Client: Which surface does my minibinder cover on this Kineosporia nitroreductase family deazaflavin-dependent oxidoreductase?

Target: MAESSTAPASEIADNLQTIEGFRAGRDGLGGFFPRSALLLLTTTGARSGQERTWPVVRFVIDGRLSVVGSAAGRDQHPAWYHNLLVNPQVVVEQWVDDVYESFSAVATVAAPQERDALWAEVIRQNPNFAGYPAMTTRTLPIVFLNRL

Starting binder: SFETFKKQVEELVRETKQDLALMFFILRAGLADEEIKAAMKVELKEIKEELRNIGLVVFQMIQQTGNPEIKEELEEMLEAMVDLFNQAEELEKQ

The predicted pose of the binder on its target:
């Protein structure tokens, strides 16, 4: 019995293999999603000062490059979100129009009162999300990545 | 909440399995004329788009969680979604 032609379970479990594939130009999970659907976000640890790189879903909201702090578990924000609150200068790697680029950015968190309008725009671009309100809730932070 | 999202994804997987199984039966039995095949291709495209969009969110959650039980649950869900996406692609070729 074959799980998939992509062997996605082992790739899903290993950030390093995901990061290496992304930088090599591969689409994610054997073509399940295009390389342009993610970006690599490198943050500096709030306490450690050590850099760590995360594959994160890439959004463009009102023309602004964005990432969303999806729930990592109940009532917890992801570590990269906490890191950028302390160290807002981050590094972004992305594929746009088949071009790889890496650049420094300053992360800014959208104000809570703006989030309803921003989520409405995400749903307008991606209507599937209308059926999943738990992942588009106002309590999830939206972070703009402002290129330096 | 996470539990609500998890139930919604499990329902997506369950409903998609049923839809694809019916389409497979109809195609294999020779019961689809050109109008039915065209309608199936539209539905299959919508299924693939939803699996991909929701699967991306599941993928990000997997990368972010420090809880190994939650990670395993999410990985099982994503594997099911990728398998269904591949099944939908095979059906589109018929």
């Amino acid at each position: 019995m074959a799980e998939s032609s992509t062997a996605p379970a082992s790739e899903i479990a290993d950030n390093l293999q995901t990061i290496e594939g992304f930088r090599a130009g591969r689409d994610g999970l054997g073509g399940f999603f295009p390389r342009s659907a993610l970006l690599l976000l490198t943050t500096t640890g709030a306490r450690s000062g050590q850099e760590r790189t995360w594959p994160v879903v890439r959004f463009v909201i009102d023309g602004r490059l964005s990432v969303v702090g999806s729930a990592a578990g109940r009532d917890q924000h992801p570590a990269w979100y906490h890191n950028l609150l302390v160290n807002p200068q981050v590094v972004v790697e992305q594929w746009v129009d088949d071009v790889y680029e890496s650049f420094s950015a300053v992360a800014t968190v959208a104000a809570p009162q703006e989030r309803d309008a921003l989520w409405a725009e995400v749903i307008r671009q991606n209507p599937n999300f209308a059926g999943y309100p738990a992942m588009t809730t106002r309590t999830l932070p939206i972070v703009f990545l402002n290129r330096l | 909440s996470f539990e609500t999202f998890k139930k919604q994804v499990e329902e997506l997987v369950r409903e998609t399995k049923q839809d694809l199984a019916l389409m497979f039966f109809i195609l294999r039995a020779g019961l689809a004329d050109e109008e039915i095949k065209a309608a199936m291709k539209v539905e299959l495209k919508e299924i693939k788009e939803e699996l991909r969009n929701i699967g991306l969110v599941v993928f990000q959650m997997i990368q972010q969680t420090g809880n190994p039980e939650i990670k395993e649950e999410l990985e099982e869900m994503l594997e099911a979604m990728v398998d269904l996406f591949n099944q939908a692609e095979e059906l589109e070729k018929q």

Consultant: Mainly through helix 2, it covers the target's greasy L29, F32, F33 and L38 patch, the strands around V57, a site beside S70 and W80, and the helix bearing Y132 and M135. All structures and binding outcomes here are computed, not measured. Each candidate is compared with the baseline, the best design so far.

Client: How does E3N+Q8R+Q63L+V82A change affinity?

Consultant: It is predicted to lower it. Binder R8 loses target Y132, and binder L63 keeps target P55 but loses N15. The pose also shifts, and no single edit can be blamed.

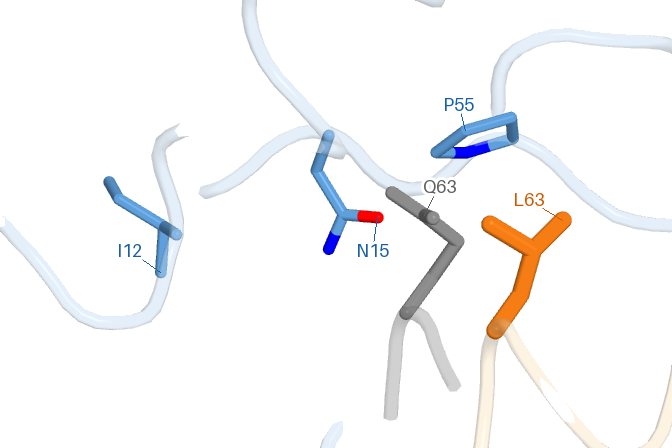
Q63L beside target I12, N15 and P55, with the old side chain gray, the new orange and the target blue. The close-ups each come from a single predicted structure, whose polar contacts are dashed; the text goes by what most predictions agree on, which may be fewer bonds.

Client: Is binding worse or better with F24Y+Q60I+Q64E+N86S?

Consultant: Far worse, in the prediction. Isoleucine cannot replace binder Q60's hydrogen bonds to the target backbone at V57 and V68, a likely cost. In the shifted pose, binder E64 also lacks Q64's contacts with target P78 and W80.

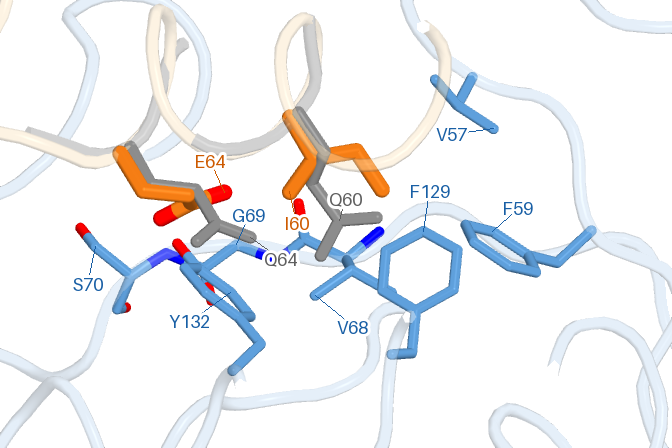
Q64E and Q60I near target V57, V68 and S70, with the old binder overlaid on the new pose.

Client: Does L12M+G55A+E75K weaken binding?

Consultant: Yes, predicted binding drops sharply. Binder position 75 loses target I12, while binder A55 now presses against target F32 and F33. That added methyl may disturb helix 2, where E50 loses its hydrogen bond to target Y132.

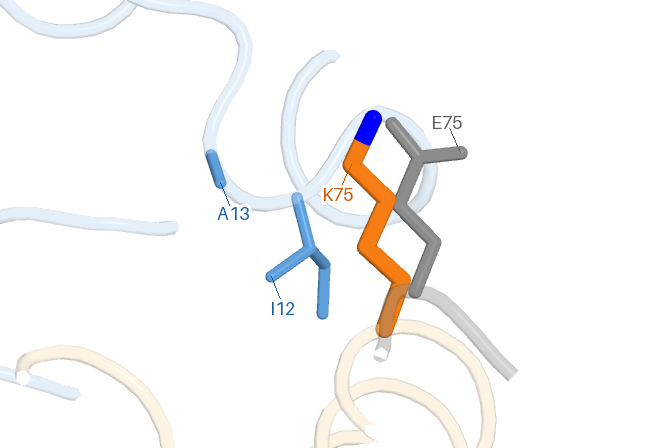
E75K beside target I12 and A13.

Client: What does N53F+G55A+M61Y+K71R do to affinity?

Consultant: It greatly lowers modelled affinity. Binder F53 still meets target F129 but lacks the amide that bonded to N128. Binder Y61 touches target S70 as methionine did, and binder A55 again meets target F32 and F33, perhaps crowding them.

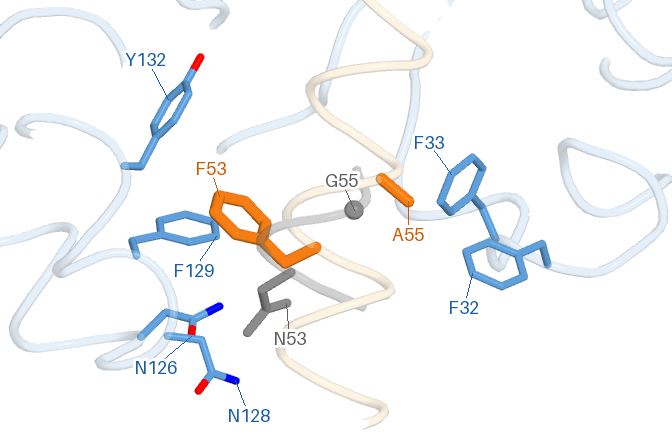
N53F and G55A with target F32, F33, N128 and F129.

Client: Is binding worse or better with T4L+Q63F+Q64E?

Consultant: Better, as predicted, so this becomes the baseline. Binder L4 reaches target A134, and binder F63 adds target T18 to N15 and P55, suggesting a broad ring suits that surface. Binder E64 keeps hydrogen bonds to target S70 and W80. The three edits' contributions can't be separated.

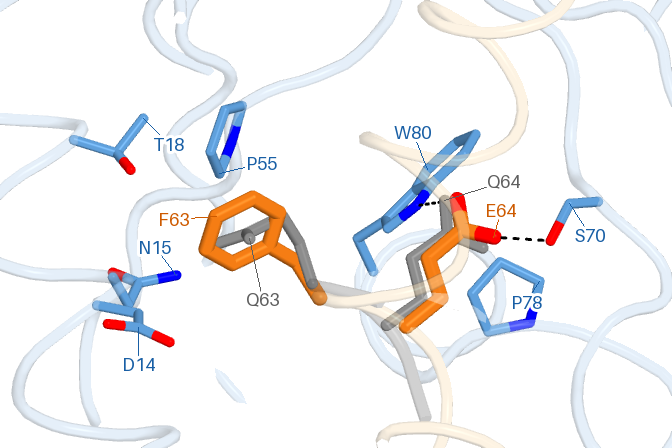
Q63F and Q64E with target N15, T18, P55, S70 and W80.

Client: Does L4T+Q60E+F63L weaken binding?

Consultant: Yes, a large loss is expected. Binder T4 gives up target A134, and binder L63 gives up target T18. Binder E60 loses the bonds to the target's V57 and V68 backbone, plausibly because glutamate lacks glutamine's hydrogen-bond donor.

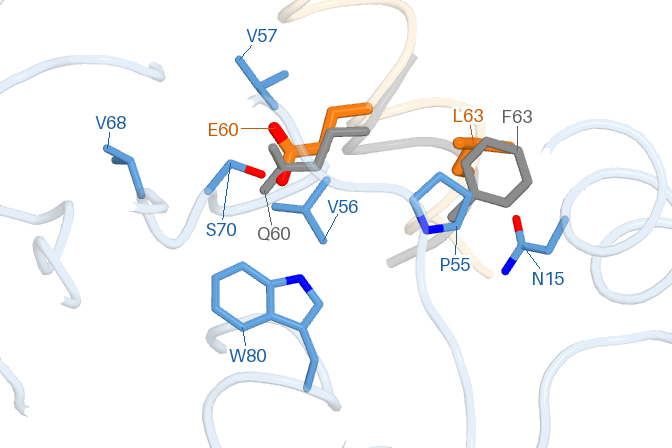
F63L and Q60E with target N15, P55, V57 and V68.

Client: How does F2Y+F63Q+M81K change affinity?

Consultant: Computed affinity falls steeply. Binder Q63 hydrogen-bonds to target N15 and the A13 backbone, which may not repay the lost ring packing. Binder position 2 also moves from target A72 to M135.

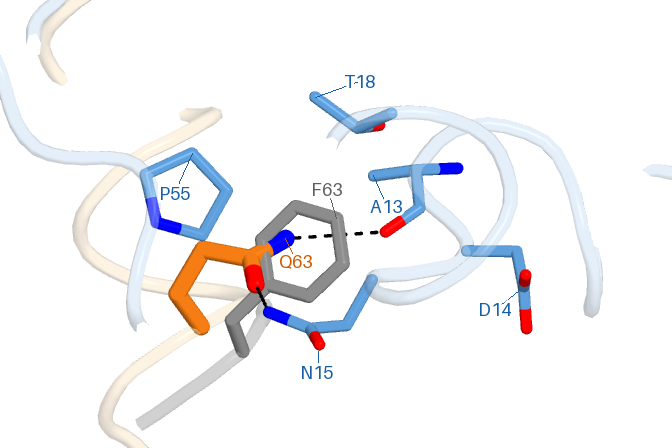
F63Q beside target A13, N15, T18 and P55.

Client: Is binding worse or better with I54A+T65V+E69K?

Consultant: Predicted binding is better, and all three edits carry forward. Binder A54 surrenders isoleucine's packing against target F129 and Y132, but binder S1 gains backbone hydrogen bonds with target G73 and M135. Perhaps the smaller side chain lets helix 1 settle closer. Binder V65 only grazes target R74, and binder K69 makes no lasting contact.

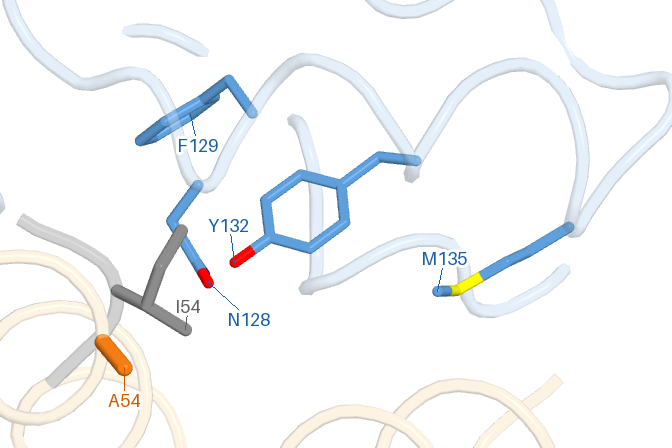
I54A near target N128, F129, Y132 and M135.

Client: Does K7A+M61G+E75K weaken binding?

Consultant: No, modelled binding looks about the same, so the baseline stays. Binder G61 loses methionine's packing against target A72 and R74, while binder Q60 and E64 gain hydrogen bonds to the target backbone at V68 and A71, possibly compensating.

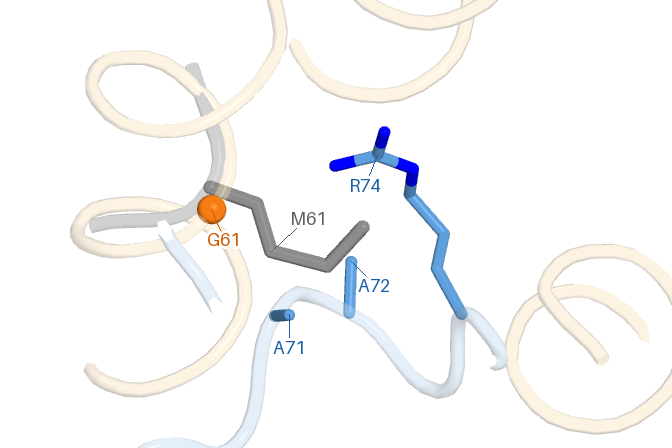
M61G beside target A71, A72 and R74.

Client: How does G55T+V57R+I62L+V82T affect affinity?

Consultant: Predicted affinity falls greatly, with no reliable pose to explain why. Binder V57 sits against target A72, F129 and Y132 in the baseline, where a long, charged arginine may not fit.

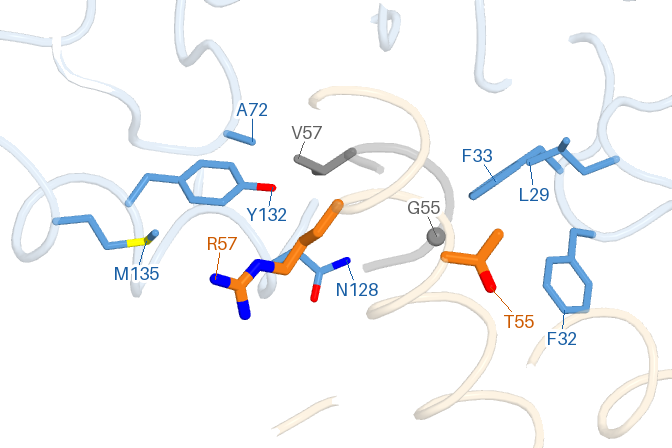
V57R and G55T with target F32, F33, A72 and Y132.

Client: Is binding worse or better with Q8M+G55S+F63P?

Consultant: Much worse, by prediction, and the binder's placement is uncertain. Proline removes the ring covering target N15, T18 and P55, and probably distorts binder helix 2.

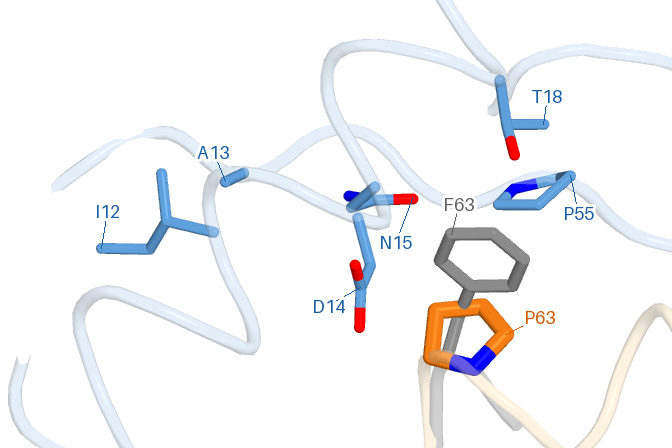
F63P near target N15, T18 and P55.

Client: Does L51P+E64K+M81A weaken binding?

Consultant: Yes, severely in the model, which gives no trustworthy arrangement. Lysine cannot accept the hydrogen bond binder E64 takes from target W80, and proline may break binder helix 2.

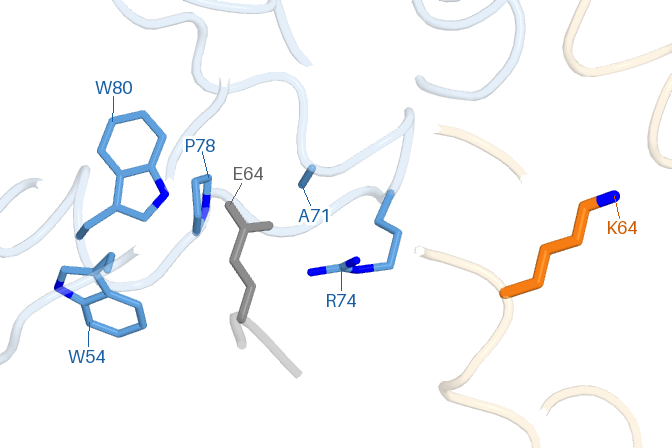
E64K near target R74, P78 and W80, with the candidate overlaid on the baseline's pose.

Client: How does V9H+V57S+M61G+E75K change affinity?

Consultant: It is expected to raise it, making this the baseline. Binder H9 gains a hydrogen bond to target N128, and binder S57 trades greasy packing for bonds to target N128 and Y132. Since M61G+E75K is roughly neutral alongside K7A, the new polar pair is the likelier source of the gain.

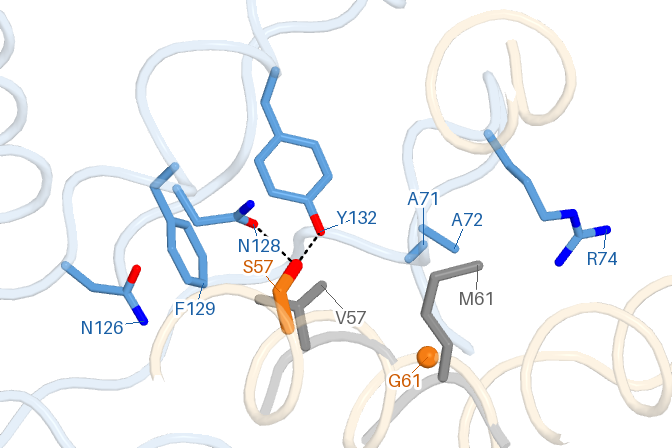
V57S and M61G with target A72, R74, N128 and Y132.

Client: Is binding worse or better with F2Y+L56F+L78W?

Consultant: Far worse, as computed. Binder F56 swaps target L38 for P34, and binder W78 leaves target I12 while reaching A9, F32 and F33. Binder F59 loses target L29, suggesting the larger rings crowd an already filled patch.

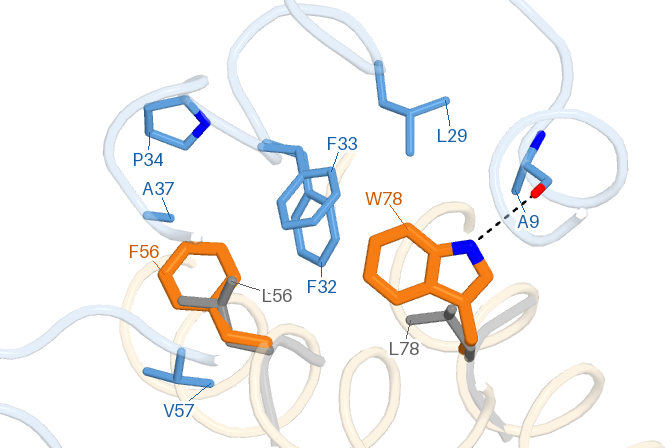
L56F and L78W with target L29, F32, F33 and P34.

Client: Does F5L+F24Y+L74F weaken binding?

Consultant: Yes, it is predicted to. Binder L5 keeps target M135 but loses A72 and Y132, perhaps lacking the ring's reach. Binder F74 only brushes target A72, and binder H9 and S57 lose their bonds to target N128.

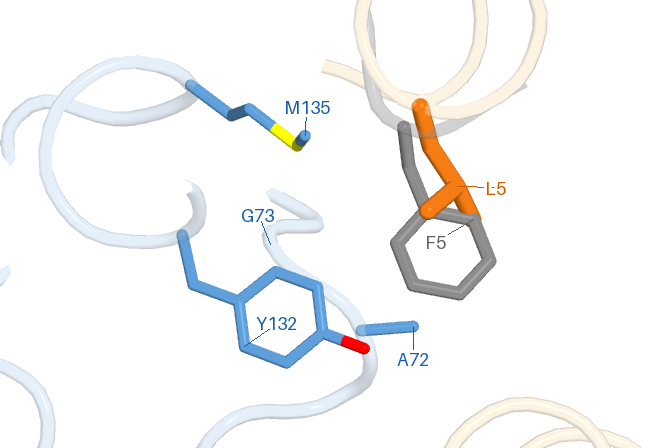
F5L beside target A72, Y132 and M135.

Client: What does A54T+F63Y+F85L do to affinity?

Consultant: Predicted affinity drops greatly. Binder T54 and Y63 add hydrogen bonds to target N128 and T18 respectively, and binder L85 still meets target F32. Binder Q60 loses its bond to target S70, but the contacts don't explain so large a fall.

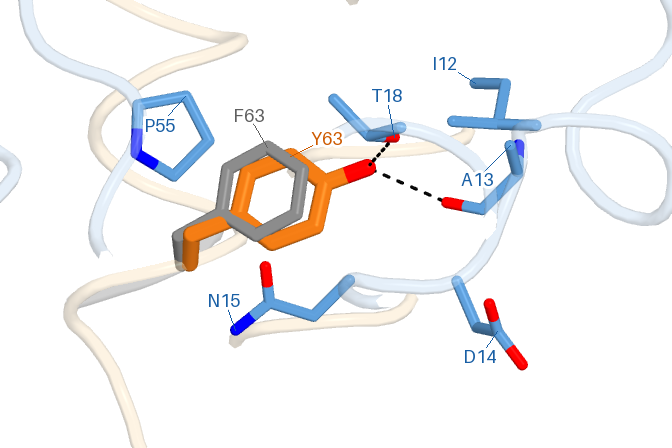
F63Y beside target N15, T18 and P55.

Client: Which design comes out best overall?

Consultant: The one carrying T4L+V9H+I54A+V57S+M61G+Q63F+Q64E+T65V+E69K+E75K. Its predicted binding is far better than the starting design's, and its interface is modelled with confidence.

Final binder: SFELFKKQHEELVRETKQDLALMFFILRAGLADEEIKAAMKVELKEIKEELRNAGLSVFQGIFEVGNPKIKEELKEMLEAMVDLFNQAEELEKQ

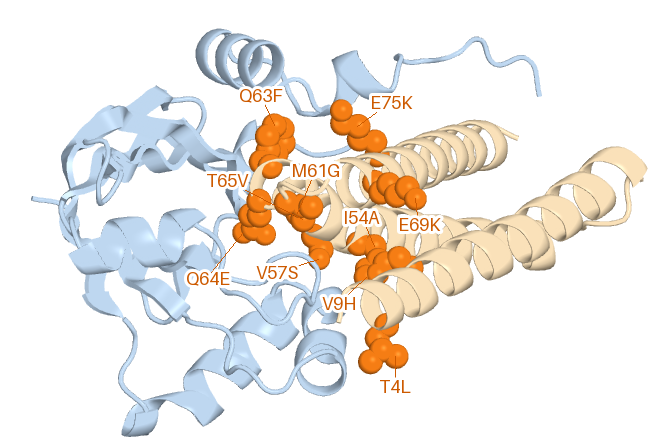
The final complex, with the target pale blue, the binder pale orange and side chains changed from the start as orange spheres.

Client: What does this target want from a binder?

Consultant: The predictions favor hydrophobic binder residues L56, F59, L78, V82 and F85 over the target's L29, F32, F33 and L38 patch. They also favor phenylalanine at binder 63, against target N15, T18 and P55, and at binder 5, against target A72, Y132 and M135.

Polar partners complete the interface: binder Q60's amide for the target's strand backbone, an acceptor at binder 64 for target W80, and binder H9 and S57 for the target's N128 and Y132 region. Small residues appear to suit binder 54 and 55, and glycine is tolerated at 61.

On the binder, the predictions argue against replacing Q60 or G55, enlarging L56 and L78, putting positive charge at 57 or 64, or placing proline in helix 2. Because the edits come in groups, each single-position preference remains an inference.